# A helical minibinder against a Nephilidae ML domain protein

The starting design was a 65-residue minibinder that laid two helices across the strands and loops of an ML domain-containing protein from Nephilidae. All structures and outcomes described here reflect a computational prediction of the interface, and none was measured in a laboratory.

Target sequence: MYFTLVLLAFLFGGVRSSEVHQVHYLSCNEGPDTVTGVAISPCEPVDIEGFSSCIFRRGNRIRVQATVFAPFSASALDTEAITFAGREEFPLPFSGSNPCVENMMPACPMRAGLYYIFTYYIDVPRFYPSGRTTIKFTVRRARNKEKIVGCVKLHVMVR

Starting design: SPSPEDLEDLMEIMEFILQMAKEVLKMLKEFHGGDEDERKEIKQALKWIQEAMEKLQRKMKELQQ

Here is the predicted structure of the unmutated complex.
């Protein structure tokens, strides 16, 4: 067992790493704590003040997947994404704003007590400022926005 | 009078606008008029700049009170 794992480590040590990474994510401090993981692909890994994160290259398409424990049942959901300049919020264009229509596994209806994978795509605009930024994704029930399914903040580096 | 955090917000919004404006100027310099995707990207950039400028103006107004 251990020799096999060590040999695999040596073989992969000479090859460029995976483009898919589990990343550090932060609570929004609103709604239930339902997000259990965030994966980003492609990911050029970077450390932002101790947070494992990714470089988002301008002009690239980035896939963001979140694993979420459903806190209630719902037949229609909505996702909002924002970015920050200081404390000011700016809408962040992305695909997947209506998860039930686009990218949610399993499909709607969402049933309380099950795990779901939400997938979003960000086309990083060529005009986006380089540097550190924070993005926030929030999934809500479509007909009652007080009902939050999940919310995360991600620190990323734009280049 | 504005707090240090409020002044930092203003500076970050201004920098956000300035960097986007620099990129738009590059895009316009290279723009040849016929590329639909390039035209759409320029329009998107100008919309983002407009929205950021509106937020900057509102923030400045709030801080002058």
């Amino acid at each position: 067992m251990y020799f096999t794992l060590v040999l695999l480590a040596f073989l992969f040590g000479g090859v460029r790493s995976s483009e898919v990474h589990q990343v550090h994510y932060l609570s929004c401090n609103e709604g239930p704590d339902t997000v259990t993981g965030v994966a980003i692909s492609p990911c050029e890994p970077v450390d932002i003040e101790g947070f494992s994160s990714c470089i988002f290259r301008r002009g690239n398409r980035i896939r963001v997947q979140a694993t979420v424990f459903a806190p209630f049942s719902a037949s229609a959901l909505d996702t909002e994404a924002i970015t920050f300049a200081g404390r000011e919020e700016f809408p962040l264009p992305f695909s997947g704003s209506n998860p039930c229509v686009e990218n949610m596994m399993p499909a709607c209806p969402m049933r309380a007590g099950l795990y779901y994978i939400f997938t979003y795509y960000i086309d990083v605009p060529r005009f986006y400022p380089s540097g550190r930024t924070t993005i926030k994704f929030t999934v809500r029930r479509a007909r009652n926005k007080e009902k939050i399914v999940g919310c995360v903040k991600l620190h990323v580096m734009v280049r | 009078s504005p707090s240090p955090e409020d002044l930092e917000d203003l500076m970050e919004i201004m920098e956000f606008i300035l960097q986007m404006a620099k990129e738009v100027l590059k895009m316009l310099k290279e723009f040849h008029g016929g590329d639909e995707d390039e035209r759409k990207e320029i329009k998107q950039a100008l919309k983002w700049i407009q929205e950021a400028m509106e937020k900057l103006q509102r923030k400045m107004k709030e801080l002058q009170q």

On helix 1 of the binder, D6 and D9 formed salt bridges with target R87, while D9 and E12 hydrogen-bonded to the backbone of the same loop. Binder F16 sat among target A85, F90, Y128 and P129. Farther along, Q19 and M20 rested on target P129, and E23 paired with target R58.

On helix 2, E41 hydrogen-bonded to the backbone of target R126 and joined Q44, A45 and W48 around target F127. Binder A52 and K55 covered target F90.

Each design was made from the best one so far, called the template, and compared with it. Mutations were carried forward only when a design scored above the template.

## The periphery and the target's R126–P129 loop

The L28I design scored about level with the starting template. Neither leucine nor isoleucine at this helix 1 position kept a lasting contact with the target, so the exchange of isomers had little direct bearing on the interface. Binder W48 picked up a contact with target P91, without evident benefit.

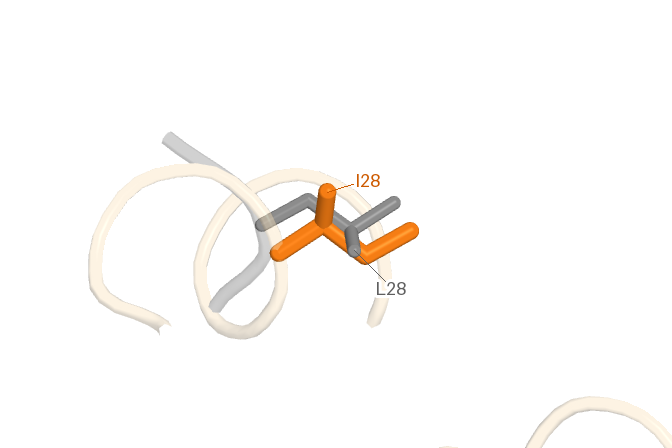
L28I is shown with the old side chain in gray and the new one in orange, with no target residue (blue in other close-ups) near enough to be drawn. These views use one predicted model apiece and draw its polar contacts as dashes; the text goes by what most predictions agree on, which may be fewer bonds.

Q19H/M20L/E41Q scored below the template. H19 lay against target P129 as the glutamine had, but L20 reached only target F127, whereas methionine had also touched P129. Q41 kept the hydrogen bond to the backbone of target R126 but gave up the packing against R126 and F127, and binder F16 lost touch with target Y128. Thinner coverage of this loop was a plausible cause, although no single mutation could be blamed.

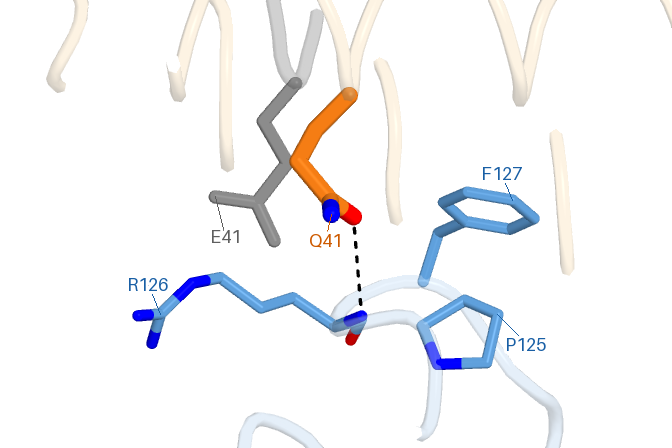
E41Q is shown with target P125, R126 and F127.

With A45L, the design scored far below the template. The alanine's methyl group had sat against target F127, and with leucine in its place the binder could no longer be positioned reliably on the target. The likely explanation was steric: helix 2 passed too close to the aromatic ring to admit a large side chain.

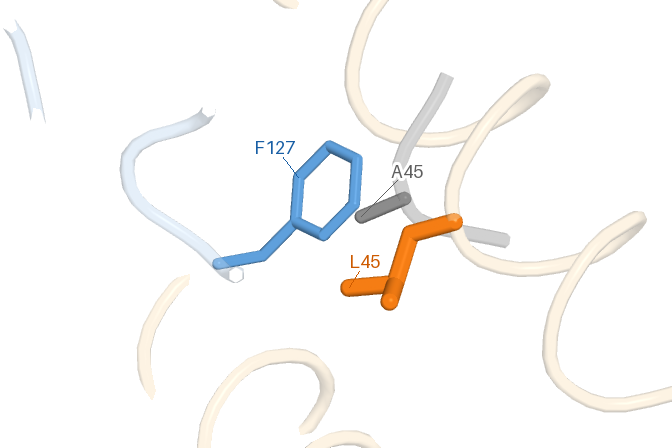
A45L is shown beside target F127.

## Along the target's G86–F90 segment

K55L scored below the template. The lysine had both leaned on target F90 and donated a hydrogen bond to the backbone of target E89. Leucine kept the F90 contact and added one with target E88, but its side chain could not donate a hydrogen bond. Elsewhere, binder K59 came to rest on target E88, and binder D9 sat close to that residue's like charge. The extra packing apparently did not make up for the poorer polar interactions.

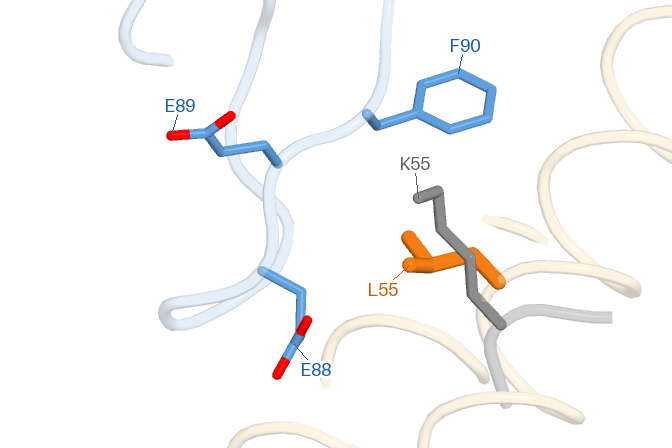
K55L is shown with target E88, E89 and F90.

The combination D6E/D9Y/K59F also scored below the template. Both aspartates had formed salt bridges with target R87. Now E6 made no stable contact, and Y9 lay along target R87 and E88, hydrogen-bonding to E88 in place of the R87 backbone. F59 removed a positive charge from near that arginine but found no partner of its own. Binder E12 and K55 also lost their hydrogen bonds to the target backbone. The loss of this polar network probably outweighed any relief from repulsion.

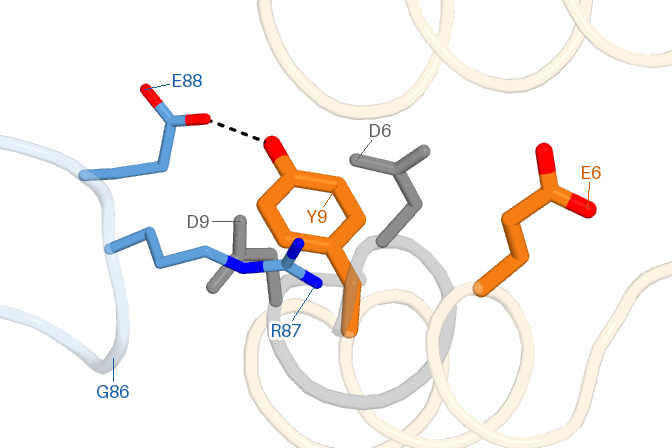
D9Y and D6E are shown with target G86, R87 and E88.

## Helix 1 opposite target P129 and R87

Q19G scored far above the template and replaced it. The glutamine had pressed against target P129, whereas glycine only grazed it. New contacts appeared farther along the helix: E23 packed against target R58, and M27 reached target F127. Binder K26 also came near the like charge of target R58.

Glycine usually costs a helix some stability, so the result suggested a substantial compensating gain in fit. Removing the side chain probably let helix 1 settle closer to the loop, where other residues could engage it.

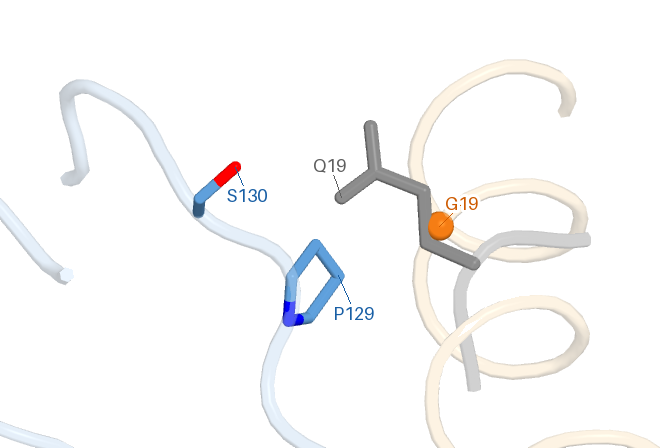
Q19G is shown with target P129 and S130.

Made on the new G19 template, D9T scored below it. The aspartate had held target R87 through packing, a salt bridge and a backbone hydrogen bond, while the neutral threonine only brushed target R87 and E88. Binder D6 lost its own salt bridge, and E12 lost its hydrogen bond to target G86. Binder E5 took up a pairing with the arginine and K59 was no longer near it, but this was evidently insufficient. D9 seemed to organize the polar contacts around it.

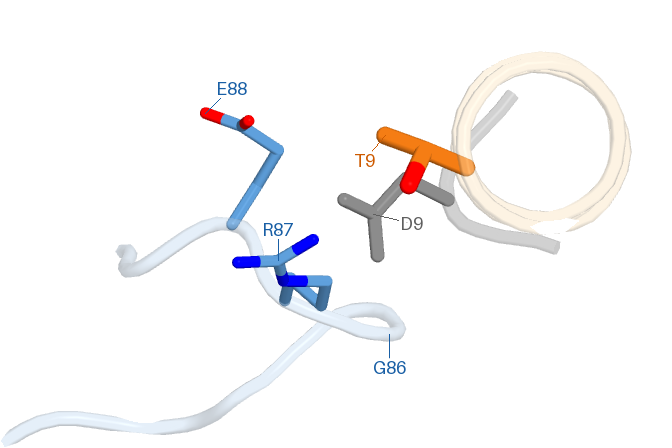
D9T is shown with target G86, R87 and E88.

E12K/F16L/E23Q scored about the same as the template. K12 lost the hydrogen bond to the backbone of target G86 but lay against both A85 and G86. L16 let go of target A85 while preserving the contacts with F90, Y128 and P129. Q23 replaced the salt bridge to target R58 with a hydrogen bond and kept its packing, and binder W48 slipped off target P91. In this combination, neither the aromatic ring nor the two negative charges were essential, although gains and losses may have cancelled.

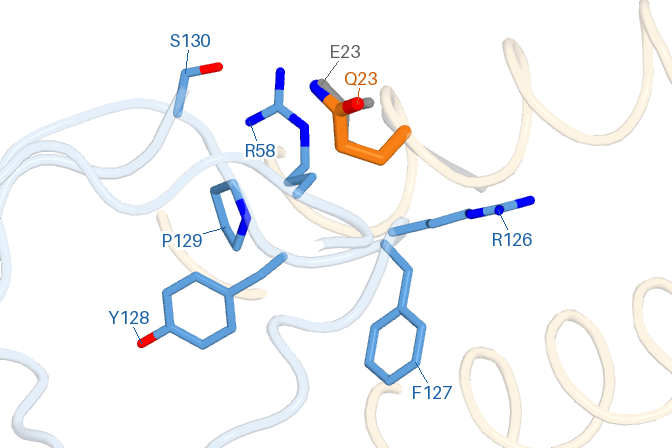
E23Q is shown with target R58 and the loop from R126 to S130.

## Around target F127 and the A85–R87 edge

The E23V/A45L/K59G design scored far below the template, and no dependable arrangement of the complex emerged. It removed the glutamate that had paired with target R58, enlarged the alanine facing target F127, and put glycine in place of the lysine near target R87. A45L alone had already had a similar effect and could have been enough here, so little could be learned about the other two mutations.

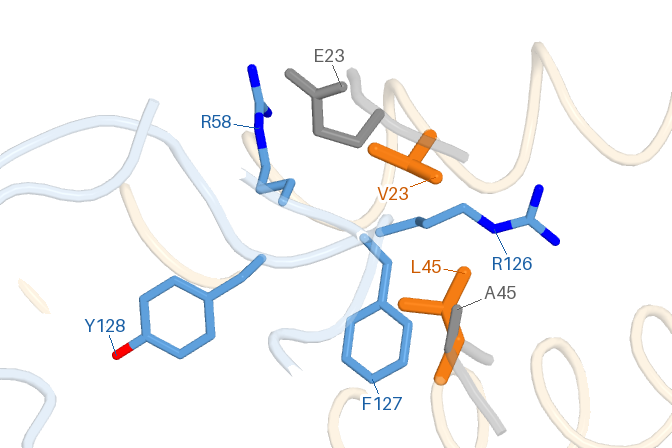
E23V and A45L are shown with target R58, R126, F127 and Y128.

E12A scored on a par with the template. The glutamate had touched target G86 and hydrogen-bonded to its backbone, while alanine simply rested against target A85. Together with the earlier design containing K12, this suggested that the hydrogen bond contributed little overall, in contrast to the interactions of nearby D9.

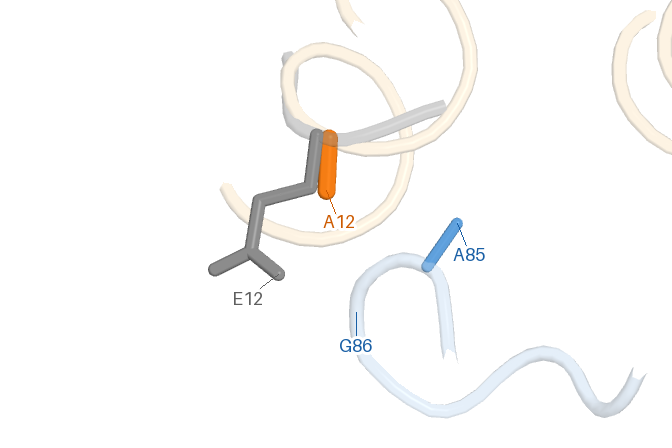
E12A is shown with target A85 and G86.

G19D scored far below the template. Aspartate restored firm contact with target P129, but binder E23 no longer packed against target R58, K26 drew away from that arginine, and M27 lost a contact with target R126. This resembled a partial reversal of Q19G, as though a side chain again held the helix away. Placing a carboxylate against a nonpolar proline ring may have added a desolvation cost.

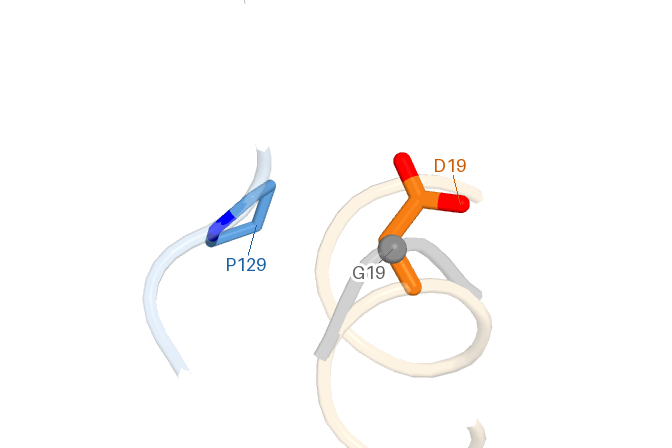
G19D is shown beside target P129.

The E5Q design scored about even with the template. Both glutamate and glutamine made only glancing contact with target R87. With binder D6 and D9 already paired to that arginine, a further negative charge at the edge appeared unnecessary.

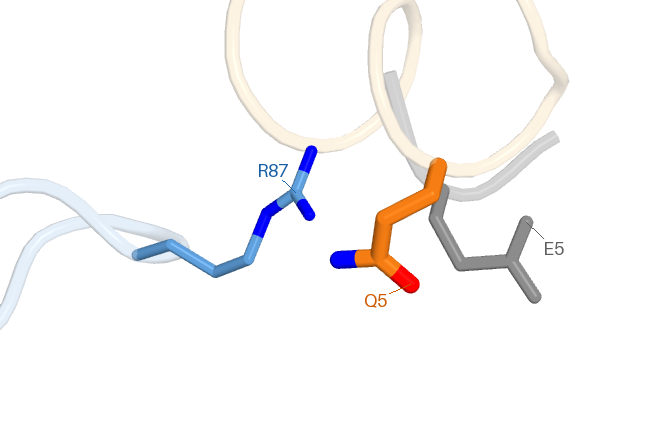
E5Q is shown beside target R87.

## Where the two helices meet the target's aromatic residues

E23N/A45G/L46K scored above the template and became the new one, with G19 retained. The shorter, neutral N23 gave up the salt bridge to target R58 and instead hydrogen-bonded to the backbone of target F127 and Y128, while still packing against F127. An amide suits exposed backbone because it can both donate and accept hydrogen bonds. G45 only skimmed target F127, and position 46 had no lasting target contact as either leucine or lysine.

Elsewhere, binder E38 gained a salt bridge with target R126, and K26 was no longer close to target R58. The backbone hydrogen bonds and the extra room for the ring may both have helped, but no design tested these mutations separately.

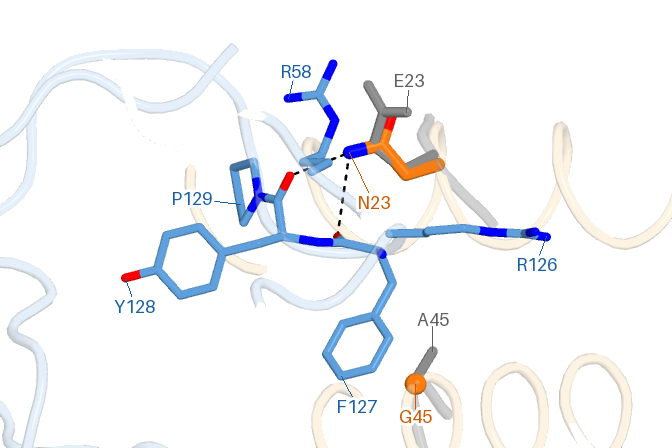
E23N and A45G are shown with target R58 and the loop from R126 to P129.

E51S scored level with this template. The glutamate had no stable target contact, and serine came only to the fringe of target F90. The position seemed to lie outside the working face of helix 2.

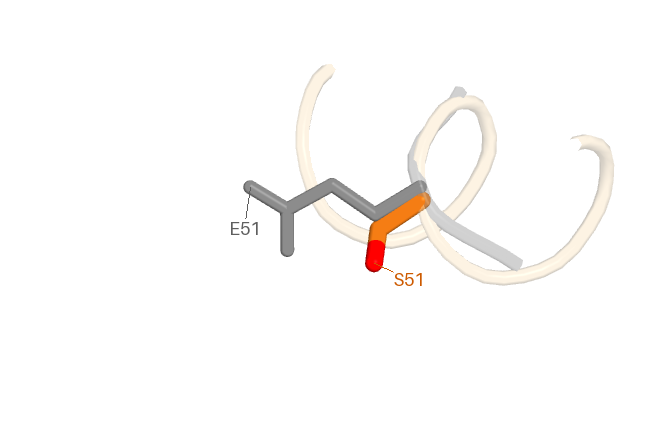
E51S is shown with no target residue close enough to be drawn.

With G45L, the design scored far below the template. Leucine made fuller contact with target F127 than glycine had, but binder N23 lost its hydrogen bond to that residue's backbone, and E38 lost its salt bridge with target R126. Like charges also approached each other, binder D9 near target E88 and binder K26 near target R58. As in the other L45 designs, bulk at this position probably kept the binder from seating closely.

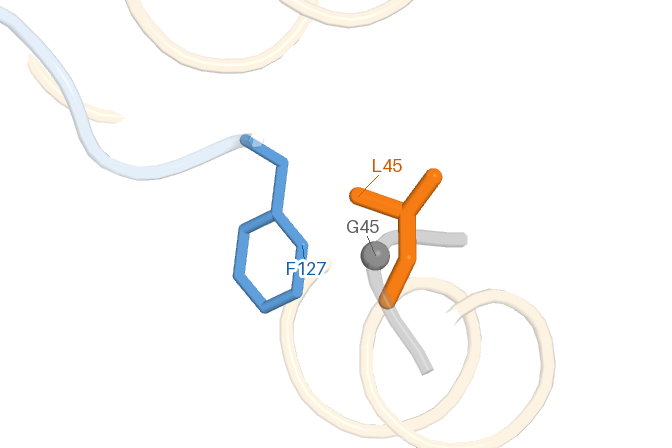
G45L is shown beside target F127.

## The helix ends and the face toward target P129

E5D scored about the same as the template. The shorter acid stayed at the margin of target R87, as glutamate and glutamine had. The distant salt bridge between binder E38 and target R126 disappeared, which the local contacts did not explain, but the unchanged outcome suggested that this bridge was dispensable.

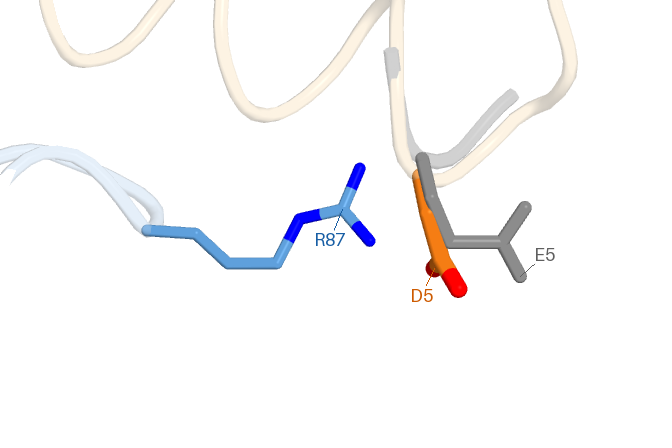
E5D is shown beside target R87.

M20I likewise scored on a par with the template. Isoleucine preserved methionine's contacts with both target F127 and P129, and binder I13 gained one with target A85. A branched hydrophobic side chain could therefore serve here. The earlier L20 had missed the proline, although its accompanying mutations prevented a direct comparison.

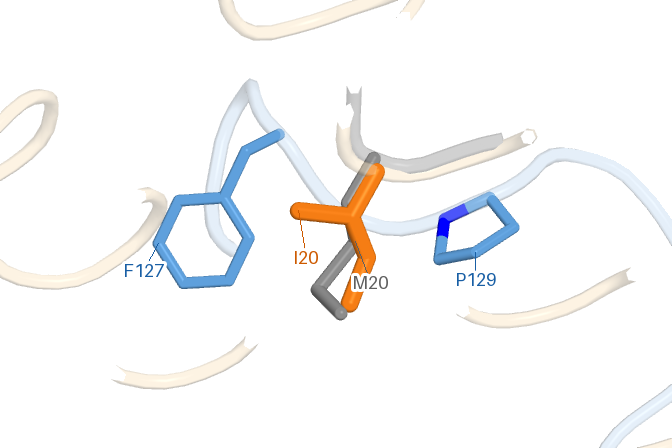
M20I is shown with target F127 and P129.

The M60Q design scored neither clearly above nor below the template. This position near the end of helix 2 had no persistent target contact with either side chain, consistent with its indifference to a more polar residue.

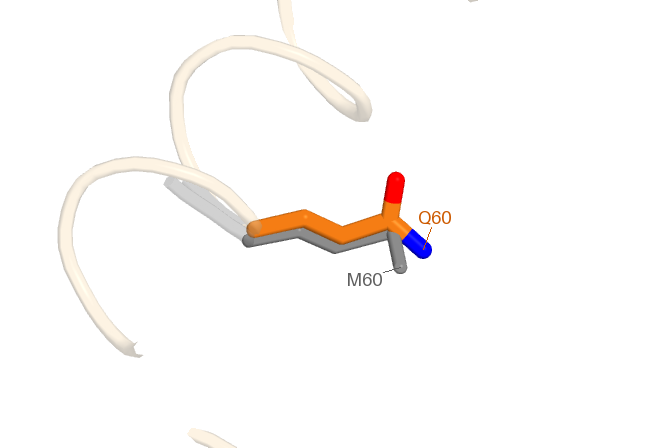
M60Q is shown with no target residue near enough to appear.

G19I scored below the template. Glycine had lightly touched target F127 and P129, whereas isoleucine packed against the proline, and binder V24 gained a contact with target F127. A hydrophobic side chain was a reasonable chemical match for proline, so the decline pointed to size as the difficulty. The penalty was smaller than that of aspartate, although the two were tested on different templates.

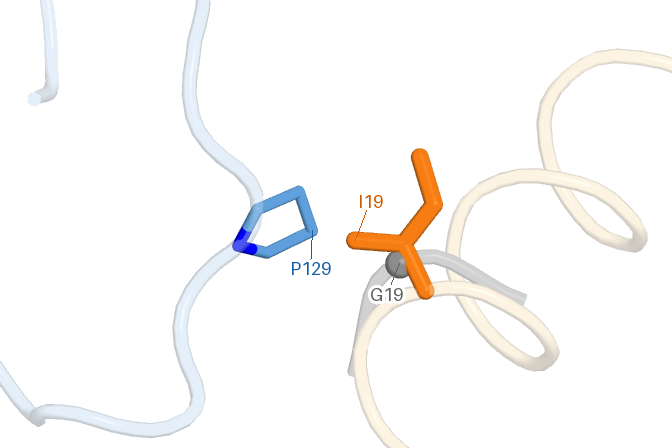
G19I is shown beside target P129.

## The interface as a whole

The best design carried Q19G/E23N/A45G/L46K. It scored far above the starting design, and its interface was predicted with confidence.

Final design: SPSPEDLEDLMEIMEFILGMAKNVLKMLKEFHGGDEDERKEIKQGKKWIQEAMEKLQRKMKELQQ

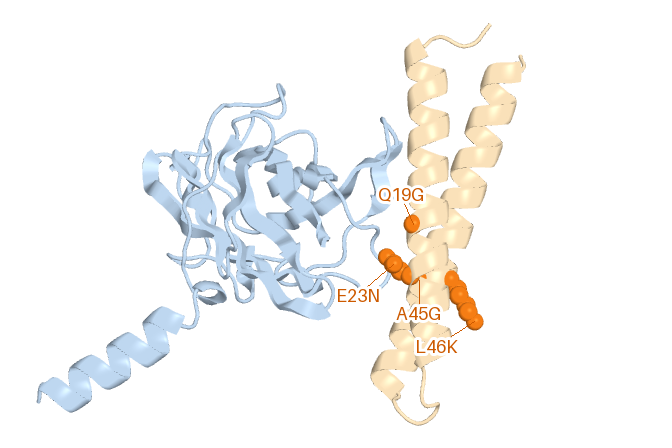
The whole final complex is shown with the target in pale blue, the binder in pale orange and the side chains that differ from the start as orange spheres.

The predictions favored a binder that left room for the target's R126–P129 loop. Glycine at binder position 19, opposite target P129, gave the clearest gain. Position 45, opposite target F127, accommodated alanine or glycine, and glycine there was favored as part of a set with K46 and a backbone-binding asparagine at position 23. Around these small residues, binder F16, M20, M27 and W48 supplied hydrophobic packing, and E41 bonded to the backbone of target R126. Isoleucine was tolerated at position 20, as was leucine at position 16 in one combination, while M27 and W48 were never varied.

At the other end of the interface, the predictions favored aspartate at binder position 9, accompanied by D6, against target R87, and a lysine at position 55 able to reach the backbone of target E89. Binder positions 5, 12, 28, 51 and 60 tolerated the substitutions tried. The changes to avoid were removing the polar anchors at 9 and 55, placing leucine at 45, and restoring a side chain at 19, even when the new residue made additional contact with the target.